# Fitting a nanobody to the MPN domain of VS_0182

How do you cover a surface where greasy side chains, which favor burial, lie beside charged and polar groups that need water or a partner? That is the problem posed by this site on the MPN domain of UPF0758 protein VS_0182 from Vibrio atlanticus.

Our target: ALTSPSHTKLYLSSILRDRQREAFYILFLDNQNRVIKDEVMFEGTIDAASVYPREVVKRALHHNAAALILAHNHPSGVAEPSQADRRITRRLTDALALVDIRILDHFVVGDGEVISFAERGWI

Our starting nanobody: EVQLVESGGGVVQPGGSLRLSCAASGFTFSFYYMSWVRQAPGKGPEWVSRINSDGSSTYYADSVKGRFTISRDNSKNTLYLQMNSLRPEDTALYYCARWRAFLLDFNSSSQGTLVTVSS

Folding the sequences together gives this model.
């Protein structure tokens, strides 16, 4: 039976792949990895100037989240994460860690492909 | 043990309707997001729809948006999928799943429920 990240990749591909603009999406999780809330947090170009760690922290605390999964799409269709994607992921990881919230993965959604930061060893 | 039992499939003509049900037991149903996933013959699985724990938020794959409605009754531990305006491309085995972060939990013994749309 399939119980792997591929099912989360399937869902994320379905909701993000065909979007015309970049969207930064978060799954908010409890300590048992149940999804307690999911949201599009930011839209438009995803970079350090458009993704605000303080807003992510505020939302995670509001939901009483223990962990997060991050995702965003690349409208170009190329799923390979950019240097900016890696930098913002580190910034968010550091910010959430100060309040004891783990980032479990970051998925980048392209056309026909979804790349996991965790599978790459970056998380 | 987690049990998810799908029912309500059948053979219908294009343009017809069916309502699928998924009876859940062995866990606290109201704590979980639930999904419908389908698998057409010779194809990989396709996510169809998702509903949050209390039913207040739903999402649909573009291929079914406007035609399918996901719902749940937490008092009966049951998930539903109302399928209207069915097309031949909706032909598939349909499964329900509870969603955990990295996992869609299927009952490994589940057969799904078959929907066949043909003229």

Every structure and binding outcome here is predicted by computer rather than measured. Numbering runs sequentially along each chain, not by an antibody scheme. Substitutions are always in the binder, and we compare each mutant with the baseline, the best design so far.

## 1. F102→Y

We begin in the third binding loop, CDR3, where F102 rests against target P5, I69, L104 and D105. F102→Y versus the baseline, in predicted binding: a tie. Tyrosine touches target D105 and F107, apparently trading one patch for a comparable one. We keep phenylalanine.

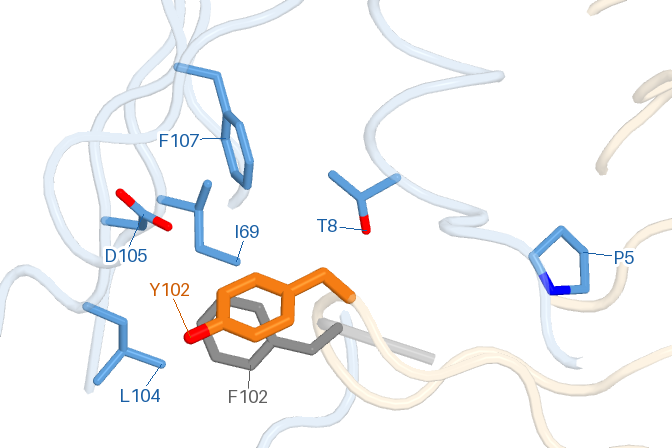
F102→Y near target P5, I69, L104, D105 and F107, with the old side chain gray, the new orange and the target blue. Each close-up shows one of several predicted models, with close polar atoms joined by dashes; the discussion ignores those that don't recur across predictions.

## 2. R100→V/F102→S

Now the same phenylalanine changes along with R100, which only grazes target T8, Q32 and N33. The pair is expected to strengthen the complex, and becomes our baseline.

Valine packs against target N33, while serine makes little contact. The binder shifts: its S35 meets target H7, its W99 hydrogen-bonds to target T8, and its A101 stops packing against target N33. Smaller side chains may let the loop settle better, though we cannot credit either alone.

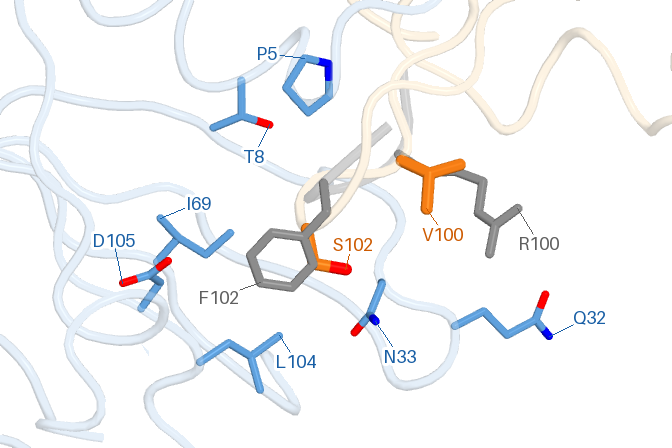
R100→V/F102→S near target T8, N33 and I69.

## 3. Y33→F

In CDR1, Y33 lies against target strand residues V35 and I36 and hydrogen-bonds to target D38. Y33→F is predicted to be affinity-lowering. The ring keeps its packing but the hydrogen bond goes, suggesting that the hydroxyl matters.

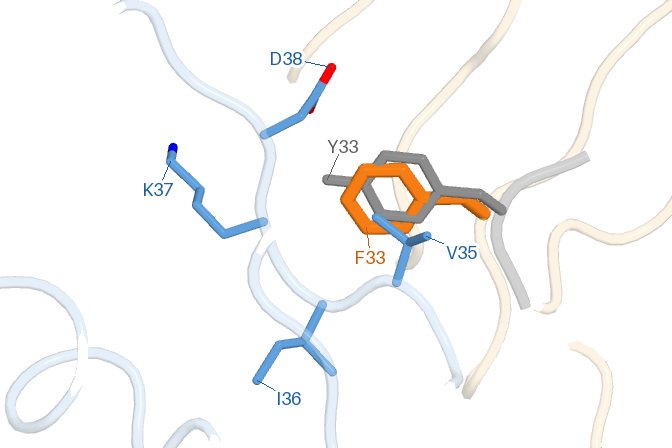
Y33→F beside target V35, I36 and D38.

## 4. Y32→V/N107→S

Next door, Y32 leans on target R34, while N107, late in CDR3, brushes target A1. Following these substitutions, modelled binding is severely impaired. No reliable pose emerges. Losing the ring against arginine may hurt, but this mutant cannot separate the two changes.

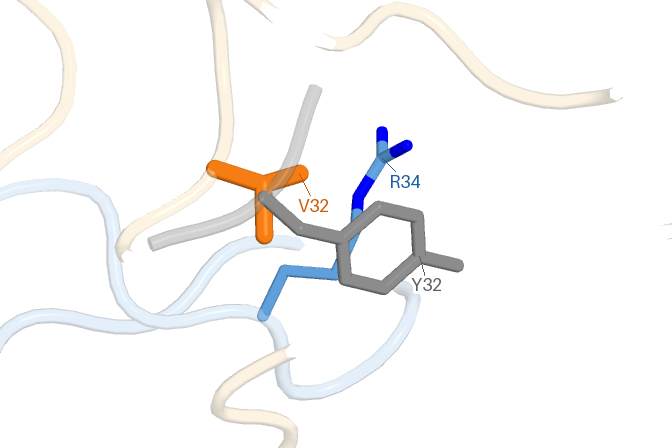
Y32→V beside target R34.

## 5. F31→N/V100→D/S102→F

F31 contacts target R34, V100 contacts target N33, and S102 skims target T8, N33 and I69. This mutant versus the baseline: a large predicted advantage to the baseline.

The restored phenylalanine reaches target N33, I69 and L104, but N31 and D100 hardly meet their partners. Perhaps these polar replacements give up more packing than the ring recovers.

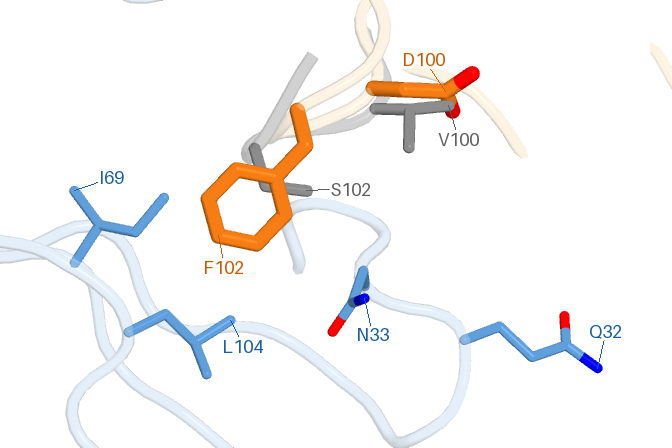
V100→D/S102→F near target N33, I69 and L104.

## 6. Y33→V

We return to Y33, with its ring on target V35 and I36 and its bond to target D38. Valine here is expected to weaken the complex greatly. The binder has no dependable placement, plausibly because valine lacks both the ring's reach and its hydroxyl.

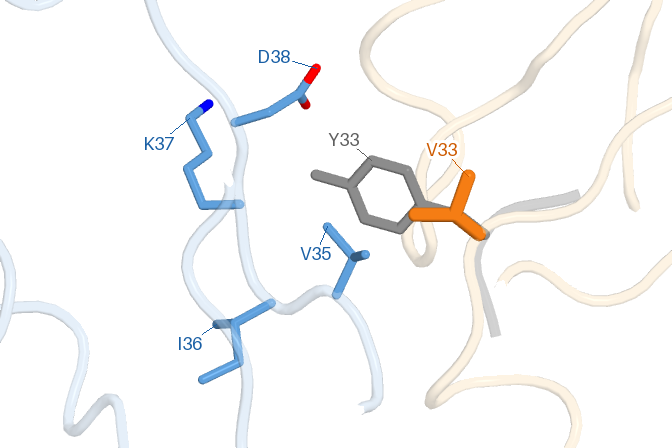
Y33→V beside target V35, I36 and D38.

## 7. Y32→W

What about a larger ring where Y32 meets target R34? Y32→W is computed to be strongly affinity-lowering. Tryptophan still lies against that arginine, so the contacts do not explain the loss.

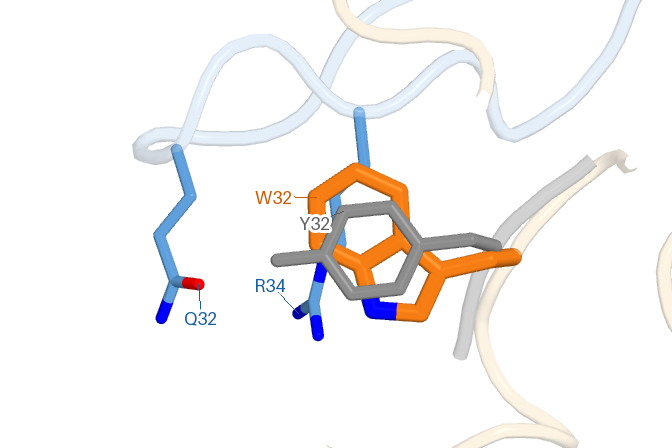
Y32→W near target Q32 and R34.

## 8. R50→N/R98→S/F106→L

R50, at the edge of CDR2, packs against and hydrogen-bonds to target Y11, and forms a salt bridge with target D38. R98 grazes target H7, and F106 rests on target L2 and H7. Following the triple substitution, predicted binding falls sharply. The pose is uncertain; removing the salt bridge is one plausible cause among several.

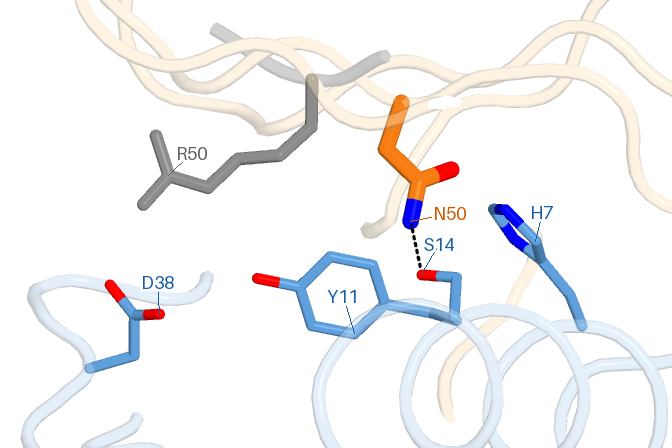
R50→N near target Y11 and D38.

## 9. Y32→V

Here Y32, the partner of target R34, becomes valine by itself. Against the baseline, the predicted advantage lies heavily with tyrosine. Again no trustworthy pose appears, so this substitution suffices without N107→S. Since tryptophan also fares badly, the position seems to need something close to tyrosine's shape or chemistry.

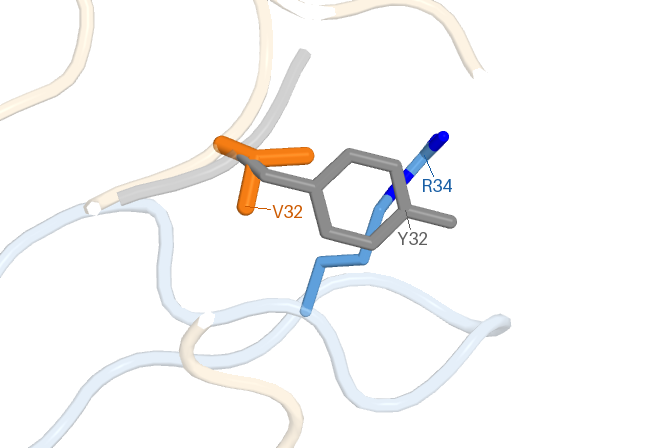
Y32→V next to target R34.

## 10. F31→E/A101→M/L103→I

F31 touches target R34. A101 sits against target L29 and shares a backbone hydrogen bond with target N33, while L103 has no steady partner. These substitutions are expected to weaken the complex greatly. We get no clear pose. Methionine may crowd alanine's spot, or the lost ring may matter.

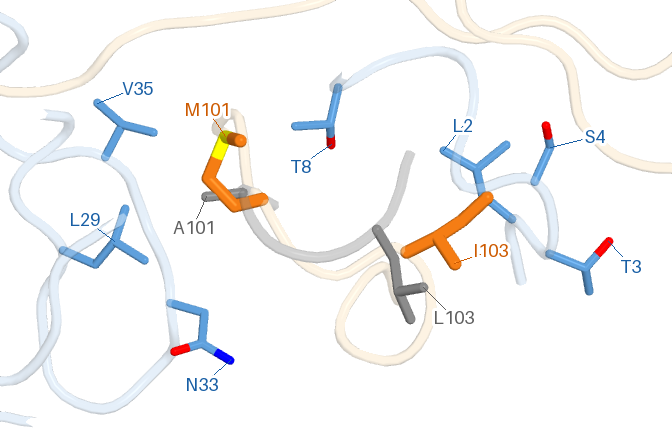
A101→M/L103→I near target T3, L29 and N33.

## 11. V100→H/L104→I

In CDR3, V100 meets target N33, and binder L104 meets target S6 and H7. This mutant is modelled as affinity-lowering.

Histidine keeps its neighbor and adds a hydrogen bond to the backbone of target Q32, and binder A101 regains packing on target N33. But isoleucine loses contact, and binder W99 loses its bond to target T8. The losses seem to outweigh the gains.

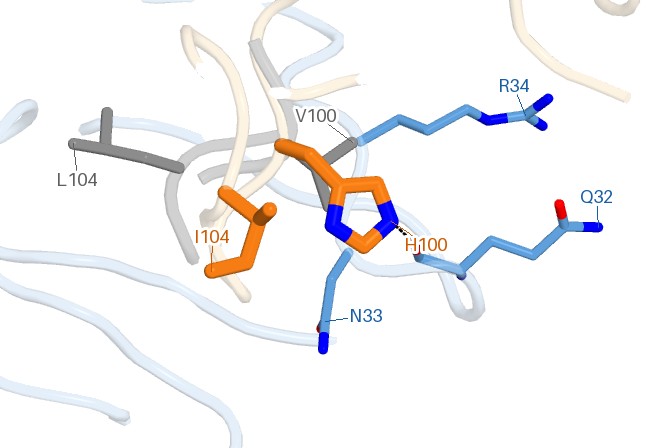
V100→H/L104→I near target Q32, N33 and R34, with the old binder laid onto the new pose.

## 12. Y59→R

Y59, flanking CDR2, rests on I15 of the target helix. Following Y59→R, the complex shows improved predicted binding, and we have a new baseline.

Arginine packs against target Y11 and Y25, hydrogen-bonds to both, and forms a salt bridge with target D38. A long, positive hydrogen-bond donor probably suits this cluster of hydroxyls and carboxylate.

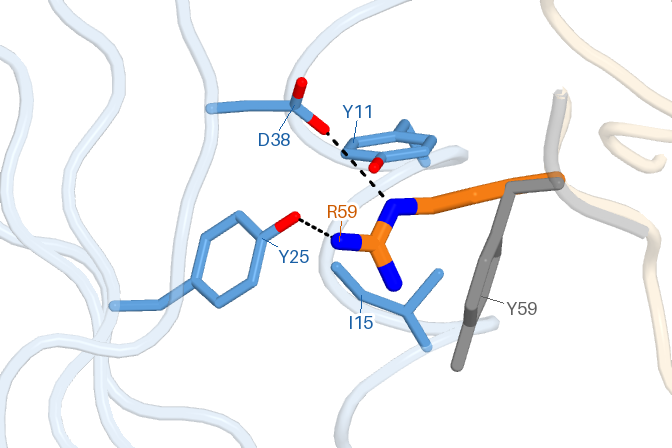
Y59→R among target Y11, I15, Y25 and D38.

## 13. D105→T/S108→D

Late in CDR3, binder D105 skims target S4, P5 and S6, and S108 skims target A1. The pair versus the baseline: predicted advantage to the baseline. Threonine now packs against target T3, and the new aspartate has no lasting contact. These changes offer no clear explanation.

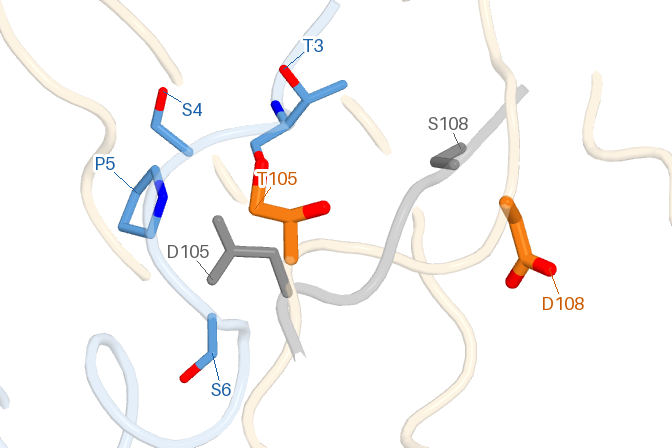
D105→T/S108→D with target T3, S4, P5 and S6.

## 14. L103→S

In the current baseline, L103 lies against target D105 and A118. Serine is expected to leave the complex about as stable. The contacts disappear, which suggests they contribute little. We keep leucine.

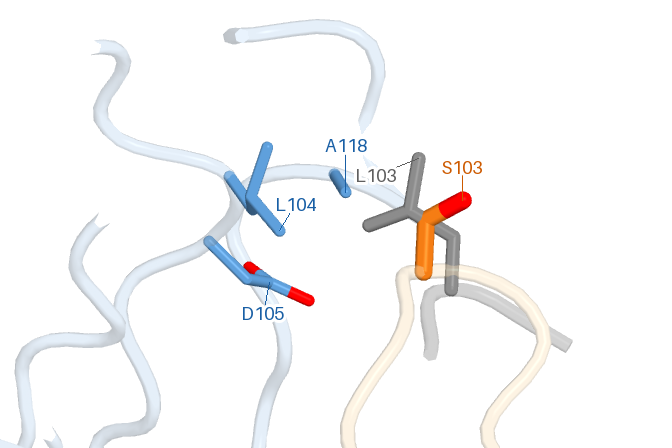
L103→S near target L104, D105 and A118.

## 15. R59→Y/V100→T/N107→H

R59 links target Y11, Y25 and D38, V100 touches target N33, and N107 has no steady partner. This mutant is predicted to be strongly affinity-lowering.

Tyrosine returns to target I15, threonine only brushes target N33 and V35, and histidine finds nothing. Binder A101 gains packing on target N33, but losing the arginine network probably costs more.

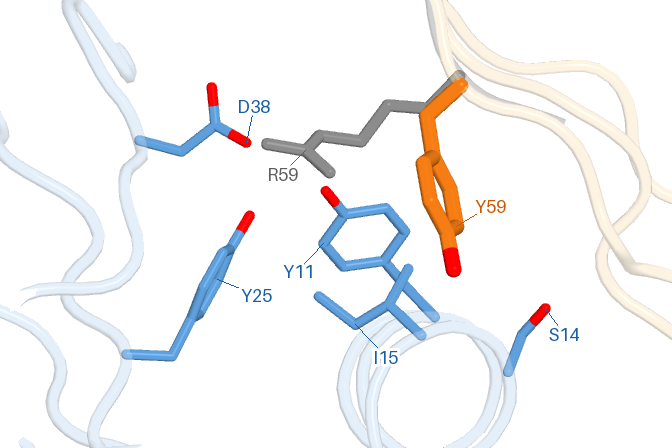
R59→Y among target Y11, I15, Y25 and D38.

## 16. W99→R/L104→Y

W99 nestles between helix and strands, against target H7, Y11, L27 and V35, and hydrogen-bonds to target T8. Binder L104 now lacks a regular contact. Following these substitutions, computed binding is severely impaired. No convincing pose remains. A charge in tryptophan's largely nonpolar seat is the likely problem, though tyrosine may contribute.

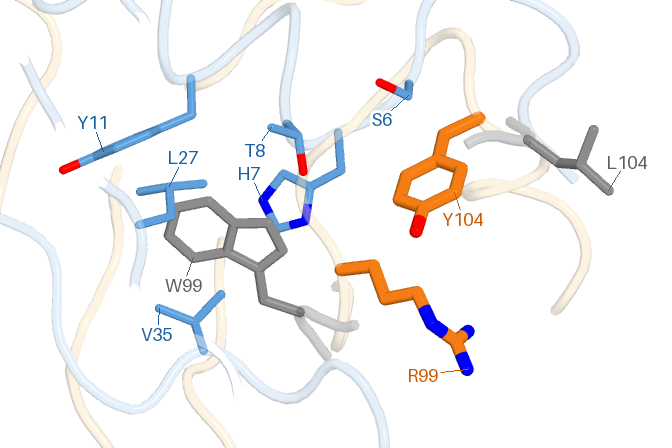
W99→R/L104→Y, laid onto the earlier pose, near target H7, T8, Y11, L27 and V35.

## 17. S53→T/S57→D/L104→A

S53 and S57 lie in CDR2 and, like binder L104, make no steady target contact. This mutant versus the baseline: predicted advantage to the mutant, which we carry forward.

Threonine and alanine stay clear of the target, and D57 approaches the like-charged target D38. Binder Y33 loses its bond to target D38, and binder R59 stops packing on target Y11. The contacts do not explain the gain.

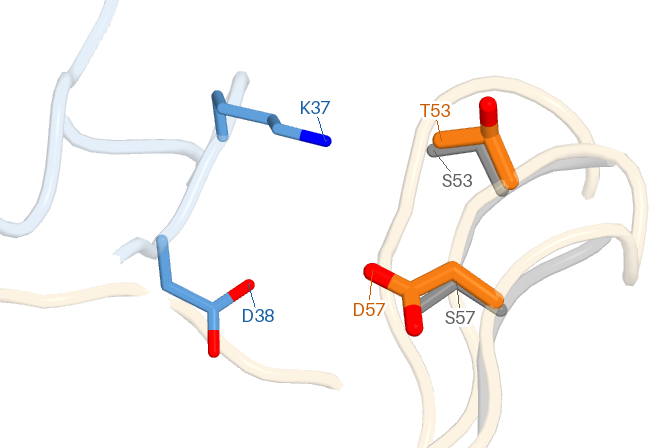
S53→T/S57→D with target K37 and D38.

## 18. Y32→E/R59→F/D105→Y

Y32 leans on target R34, R59 bonds to target Y11, Y25 and D38, and binder D105 grazes target S6. Together, the substitutions are expected to weaken the complex greatly.

Glutamate still touches target R34, phenylalanine lies on target I15, and tyrosine brushes target S4 and H7. Binder S35 loses its packing on target H7. Removing the ring at 32 and the polar network at 59 could both contribute.

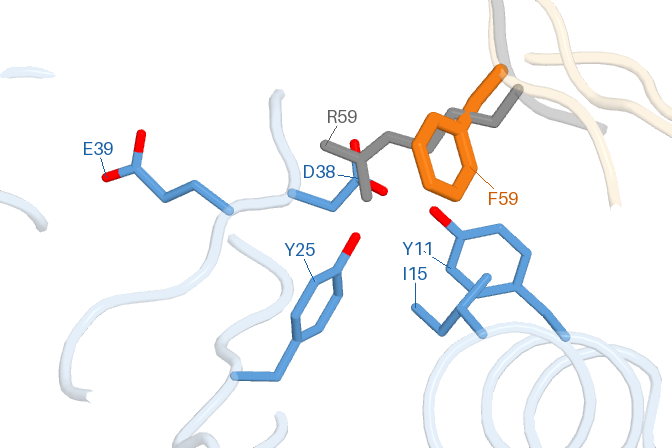
R59→F among target Y11, I15, Y25 and D38.

## What this target wants

Our best design is mutant 17, carrying S53→T/S57→D/Y59→R/R100→V/F102→S/L104→A. It has a confidently modelled interface and is predicted to bind far better than the start.

Its sequence: EVQLVESGGGVVQPGGSLRLSCAASGFTFSFYYMSWVRQAPGKGPEWVSRINTDGSDTRYADSVKGRFTISRDNSKNTLYLQMNSLRPEDTALYYCARWVASLADFNSSSQGTLVTVSS

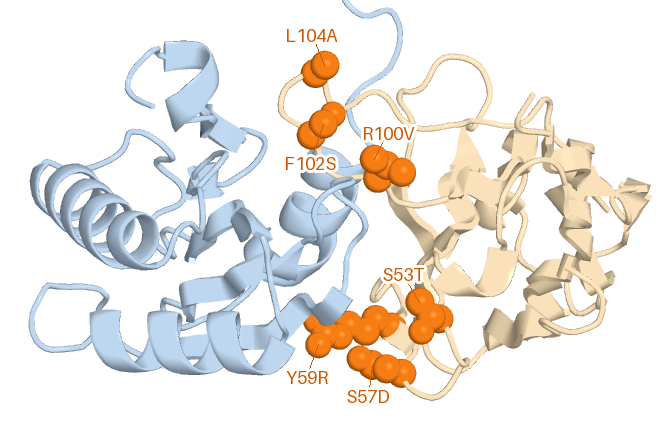
The final complex, with the target pale blue, the binder pale orange and side chains that differ from the start as orange spheres.

The predictions favor an aromatic core: binder W99 between the target's helix and strands, and binder W47, never varied, along the helix. Against target R34, they favor tyrosine at 32, with weaker evidence for F31. At 33 they favor tyrosine, which finally covers target V35 and I36 and bonds to the latter's backbone.

Around target Y11, Y25 and D38, they favor positive hydrogen-bond donors: arginine at 59 and probably at 50. In CDR3, they favor compact V100, A101 and S102, although that evidence comes from combined substitutions, and they tolerate serine at 103.

They argue against valine or tryptophan at 32 and against stripping the hydroxyl or ring from 33. Less directly, they warn against putting a charge at 99 or trading the arginine at 59 for an aromatic ring.